# Designing a minibinder for a GWxTD domain-containing protein

The target is a GWxTD domain-containing protein from Eisenbacteria bacterium, possibly just one domain of it.

Target sequence: MNVPPGPGSKDRKNSTIRRDKSFDVDQSRATMGFASAQSLDVLRYIATQQESDEMGRLKGEEERKAFWDSFWRKRDPTPETPENEARDEFYQRVQYANQHFSTGSPGWKTDMGRIYVSYGPPDEVVRNPFNFDRPPEEIWYYYRERKTFVFVDRDGFGRYELVSTPSSP

Starting binder: MRRGRRPTEEERRKIVNFLEFYRRMARRFVELVRNGELSPEEIAAKADNMRNYLEEFIEFLEEISR

Co-folded model of the target and the binder:
Amino acid sequence: MNVPPGPGSKDRKNSTIRRDKSFDVDQSRATMGFASAQSLDVLRYIATQQESDEMGRLKGEEERKAFWDSFWRKRDPTPETPENEARDEFYQRVQYANQHFSTGSPGWKTDMGRIYVSYGPPDEVVRNPFNFDRPPEEIWYYYRERKTFVFVDRDGFGRYELVSTPSSP
Amino acid sequence: MRRGRRPTEEERRKIVNFLEFYRRMARRFVELVRNGELSPEEIAAKADNMRNYLEEFIEFLEEISR
């Protein structure tokens, strides 16, 4: 066990990227948009409490689509343009999590997926392989947010679980 | 011949930590195999992963035996 991997595995990254031709068509944009509405649950990672409560009361696809549209419109950093960079980055994070953190369940549902989708790529990653004092661990630092997340692979098969979230002083 | 020195308390703690880690690995492996969703190739890969950890443990034991 000489070199730990980056955030998630890089072994299959290139083949996955080269095969995703549907990303470039309008269907890819629709898939990135409302087609993900069945998984509105992932929006809870960045939703306000009020938005989370509203999600629980939605009835039918029309209300979910309206909620989805409003949710992202409120977060558009460049309202003058048709692109929504915050939305696009969010779903890129979900895709990254699914590609790199999946261990049986979808990667965005894992502890690492939750933190990555919520906060984005960490500023610094420290990987500590098994060292006979503790299981393998991976530490993510977010300097602006003043957050540190420690993930541990208790059984050695790459299922990293969050074990502490030390707060700033 | 005679046994080498006895391990220190710190060395014993590290040995126990590895054995407990390896036990968790084995228990998880049993669960995954019983689940029935792993191919023979995936089972072999997980066994190889366990072998790599065991080799590191053996290297550690060799180091403290020096």

The site consists mainly of two target loop segments, P129 to P136 and D153 to Y160, which two binder helices face. The binder has 66 residues, so higher numbers always belong to the target.

All structures here are models, and every effect on binding is a prediction rather than a measurement. Each design is compared with the parent, the best design so far.

## F21P + N49M

Binder F21 packs against both target loops, while N49 touches F157 and hydrogen-bonds to the G156 backbone. What do proline and methionine do here?

Result: Computed binding goes down sharply, with no reliable pose. Proline removes a broad contact surface and may disrupt the first helix.

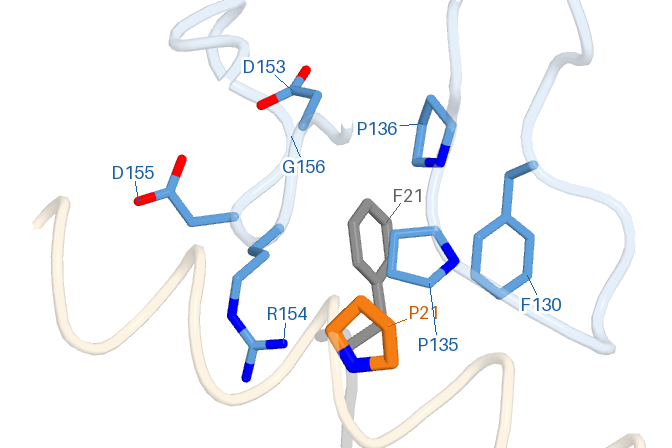
F21P overlaid on the parent's pose near F130, P135 and P136, with the old side chain gray, the new one orange and target residues blue. Dashes in these pictures mark polar contacts in a single prediction; the description keeps to bonds found in a majority of the models.

## D48E + E63R

Neither D48 nor E63 steadily touches the target. Does replacing them matter?

Result: Computed binding holds about level, and the parent stays. R63 only grazes target F132, and R24 stops packing on D155. Both replacements probably lie too far out to matter.

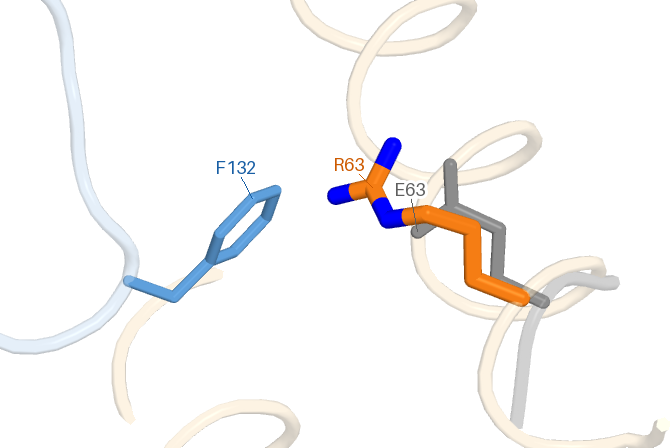
E63R beside target F132.

## N17A + F29W

N17 hydrogen-bonds to the target backbone at F132 and D133, and F29 rests on F157. How does shrinking one and enlarging the other fare?

Result: Computed binding goes down steeply, and the placement is uncertain. Alanine offers little contact, and tryptophan may crowd F157.

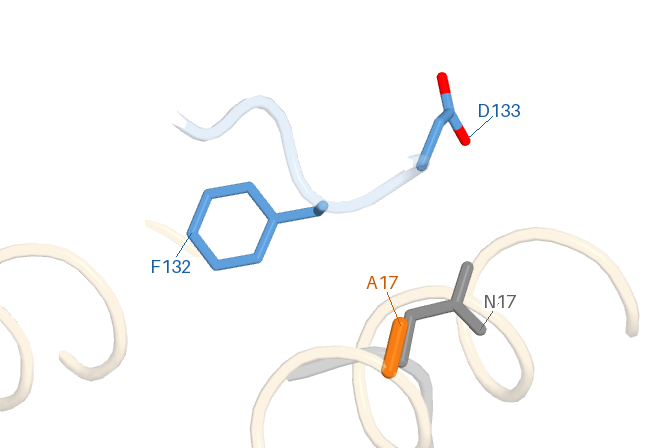
N17A overlaid on the parent's pose near target F132 and D133.

## F18I + E56K

F18 packs on target F130 and F132, which E56 just brushes. What follows from a branched side chain and a charge reversal?

Result: Down goes computed binding, by a wide margin and without a dependable pose. Losing a ring beside the target's phenylalanines could be responsible, as could the new charge.

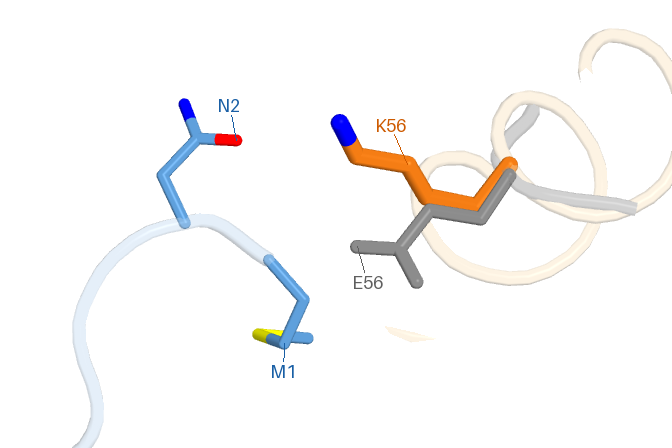
E56K overlaid on the parent's pose near target M1 and N2.

## N17M + R24D

N17 bonds to the first loop's backbone, while R24 bonds to the R154 backbone and touches D155. Do methionine and aspartate suit these places?

Result: Computed binding goes down, and no pose is convincing. Aspartate may be repelled by target D155.

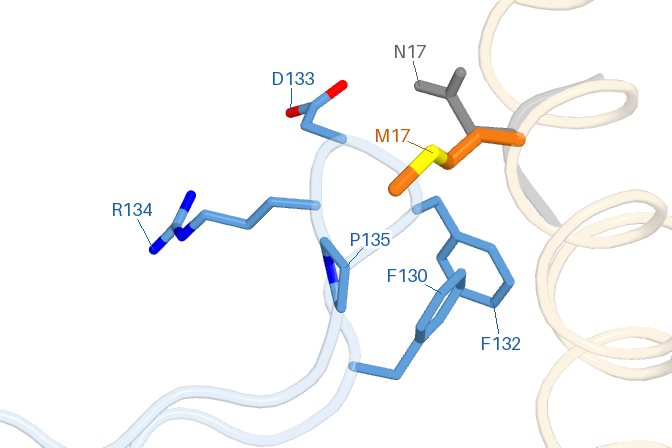
N17M near target F132, D133 and R134.

## F21W + F60Y

F21 spans both loops, and F60 lies against target F132. What about larger aromatics?

Result: The model finds no clear pose, and computed binding goes down. The space at position 21 may fit phenylalanine closely, though tyrosine's hydroxyl could also cost something.

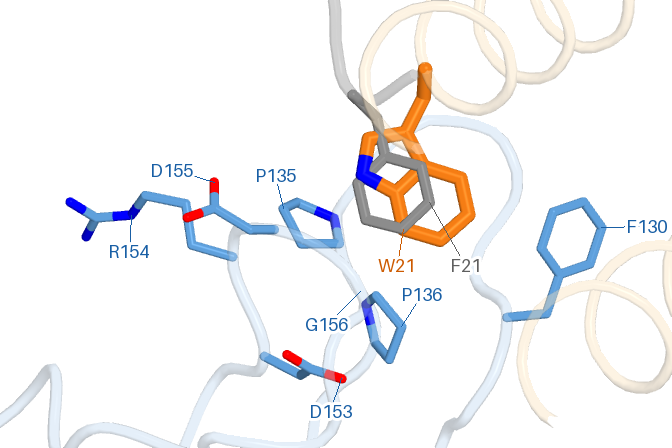
F21W among target F130, P135, P136 and D155.

## K14N + M50W

K14 lies against target F132, and M50 against F157. How do a shorter and a bulkier side chain compare?

Result: Computed binding goes down, leaving the pose in doubt. Asparagine lacks lysine's reach, and tryptophan may not fit beside F157.

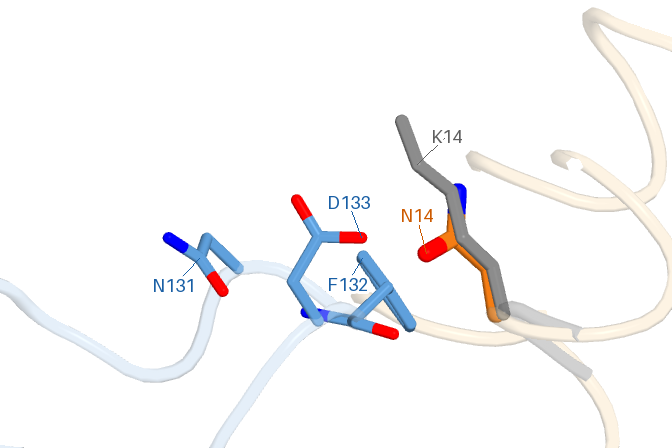
K14N overlaid on the parent's pose near target N131, F132 and D133.

## R24W + M50Y

R24 meets target R154 and D155, and M50 meets F157. What happens when both become aromatic?

Result: The pair sends computed binding far down, with no trustworthy pose. Rings may be too bulky at position 50, and tryptophan cannot reproduce arginine's polar tip.

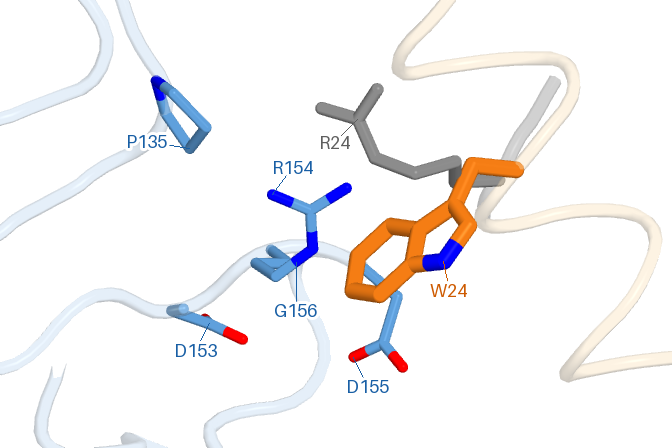
R24W overlaid on the parent's pose near target R154 and D155.

## N17D + Y53R

N17 bonds to the target backbone, and Y53 packs on F130 and P136. What is the effect of charging both?

Result: Computed binding goes down heavily, and the placement is unresolved. Aspartate may repel target D133, while arginine brings charge to a nonpolar patch.

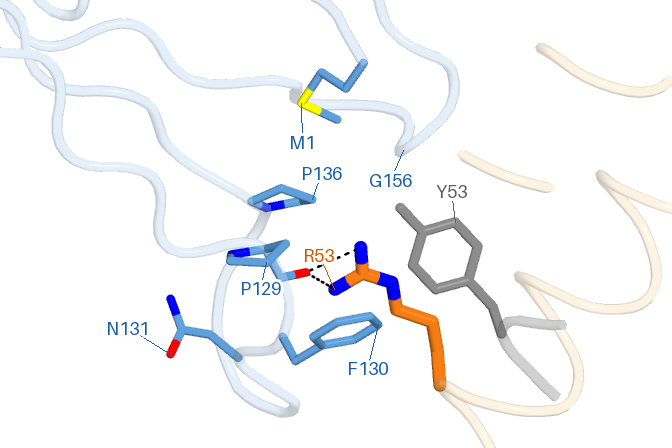
Y53R near target F130, P136 and G156.

## F29L + N49V

F29 and N49 both touch target F157, and N49 also bonds to the G156 backbone. How do two aliphatic side chains fare?

Result: Computed binding goes up, making this the new parent. L29 and V49 both pack on F157, and the pose shifts. The G156 bond disappears, as do N17's bonds to F132 and D133, while K14 gains F130. Compact nonpolar groups may fit F157 better, though the replacements are not tested separately.

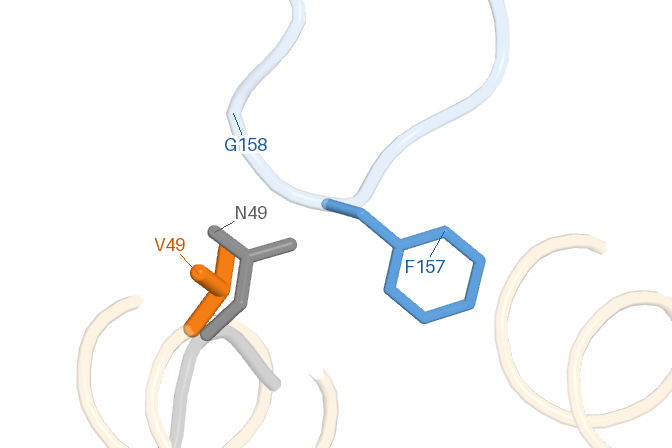
N49V beside target F157 and G158, with the old binder overlaid on the new pose.

## L29S + M50G

L29 and M50 both contact target F157. What if they become much smaller?

Result: Computed binding goes down a long way, with no credible pose. The pair probably strips nonpolar cover from F157, and glycine may loosen the second helix.

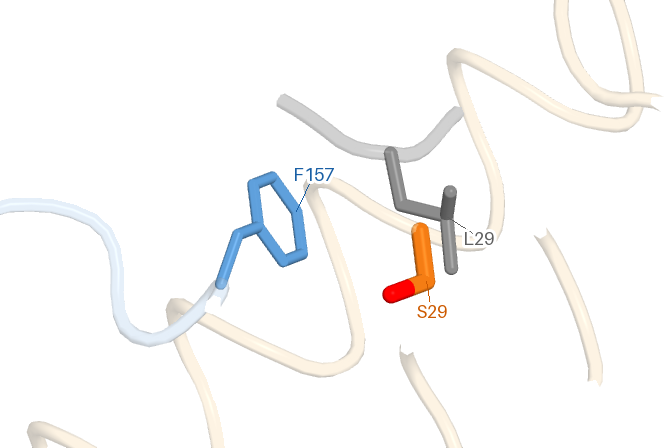
L29S beside target F157.

## N17F + M25S

In this parent, N17 touches target F132 and D133 and bonds to the backbone of N131 and R134. M25 packs on G156 and F157. What comes of a ring and a small hydroxyl?

Result: Up goes computed binding, and both replacements carry forward. F17 packs on F130 and along F132 to P135, while S25 hydrogen-bonds to the D155 backbone. The ring may cover the loop better than the other side chains tried here, but serine could share the credit.

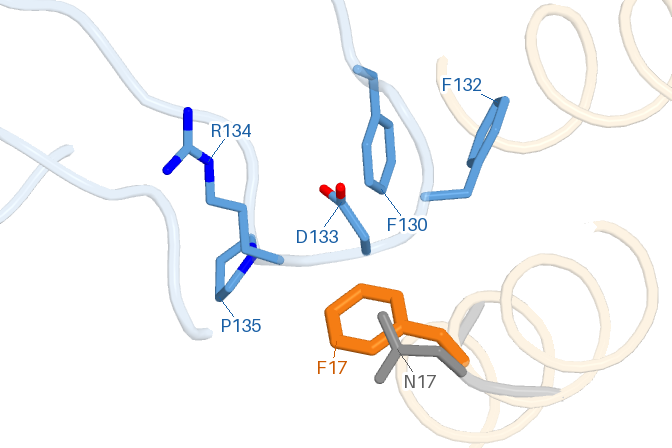
N17F near target F130, F132 and P135, with the old binder overlaid on the new pose.

## I43V + R51L

I43 and R51, in the second helix, make no steady target contact. Does changing them register?

Result: Computed binding goes up, and this design becomes the parent. Neither new residue steadily touches the target. Elsewhere, K14 gains F130 and F21 gains P135, while F17 and F21 lose F130. These contacts do not clearly explain the gain.

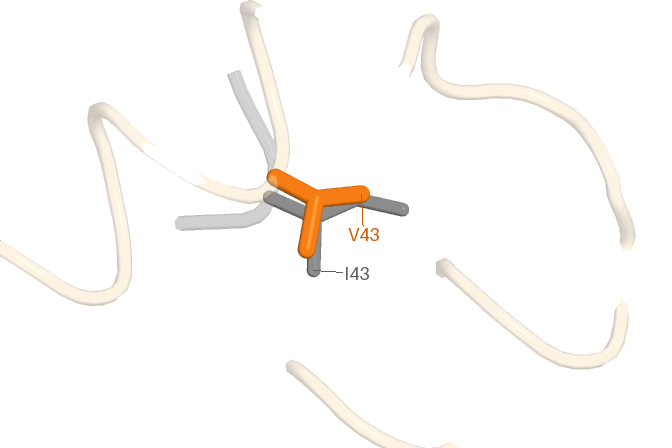
I43V, with no target residue close enough to draw.

## Y53F + E59Y

Y53 now packs on target P136, D153 and G156 and hydrogen-bonds to D153 and Y160. E59 has no steady contact. What does removing one hydroxyl and adding a tyrosine elsewhere do?

Result: Computed binding goes down. The pose shifts, F53 lies on F130 and F132 instead, and Y59 stays clear of the target. The lost hydrogen bonds are the likely cost.

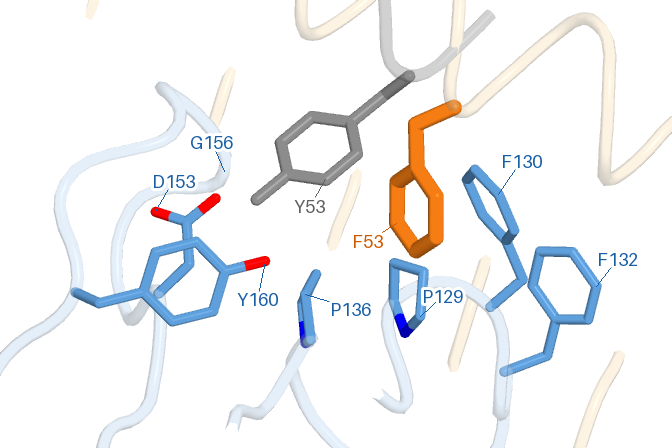
Y53F among target F130, F132, D153 and Y160.

## E56P + F60L

E56 forms a salt bridge with target R127, and both E56 and F60 touch F130. How do proline and leucine compare?

Result: They take computed binding down. Both now pack on F132, and the salt bridge is gone. That loss, the smaller side chain at 60 or helix strain from proline could each contribute.

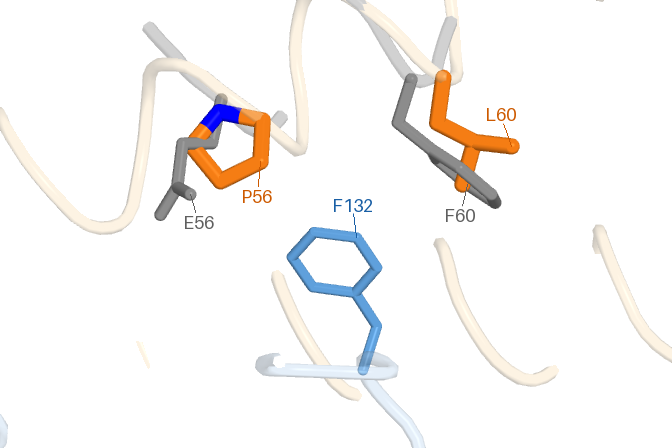
E56P and F60L near target F132, with the old binder overlaid on the new pose.

## K46H + Y53H

K46 rests on target F157, and Y53 bonds to D153 and Y160. What does histidine do at each?

Result: Computed binding goes down as the pose shifts. H46 touches T103, F157 and R159, while H53 packs on F130 and G156. Histidine is probably too short to keep tyrosine's hydrogen bonds.

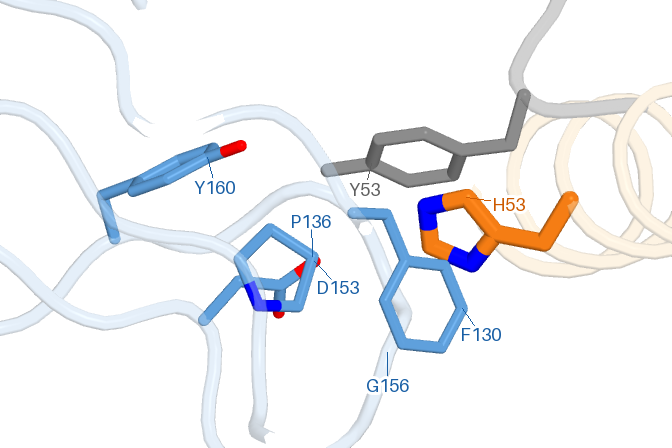
Y53H near target F130, G156, D153 and Y160.

## L32F + K46E

L32 grazes target F157, and K46 packs against it. What do a ring and a reversed charge bring?

Result: Computed binding goes down. Both new residues pack on F157, and E46 forms a salt bridge with R159. However, the pose shifts and E56 loses its bridge to R127, so the local gains may cost the fit elsewhere.

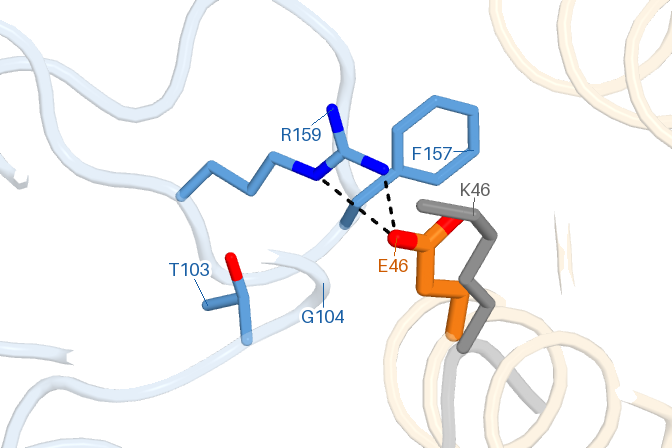
K46E near target T103, F157 and R159.

## What this target wants

The best design carries N17F + M25S + F29L + I43V + N49V + R51L. Its computed binding is far above the starting binder's, and its interface is predicted with confidence.

Final binder: MRRGRRPTEEERRKIVFFLEFYRRSARRLVELVRNGELSPEEVAAKADVMLNYLEEFIEFLEEISR

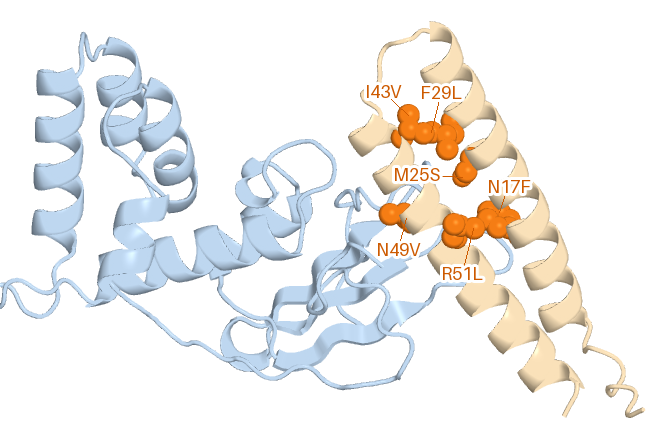
The final complex, with the target pale blue, the binder pale orange and side chains that differ from the start as orange spheres.

The predictions favor aromatic cover for the target's first loop: binder F17 along F132 to P135, and F18, F57 and F60 on F130, with K14 alongside. F21 bridges the two loops. Around target F157, they favor medium-sized nonpolar side chains at binder positions 29, 49 and 50, flanked by R28 and K46.

The favored polar contacts are binder S25 to the D155 backbone, Y53 to D153 and Y160, and E56 to R127. V43 and L51 are favored together despite lying outside the interface.

The predictions argue against helix prolines, tryptophan at 21, 24 or 29, rings at 50, stripping the side chains around F157, and giving up tyrosine at 53. Because every replacement comes in a pair, these preferences for individual positions remain inferences.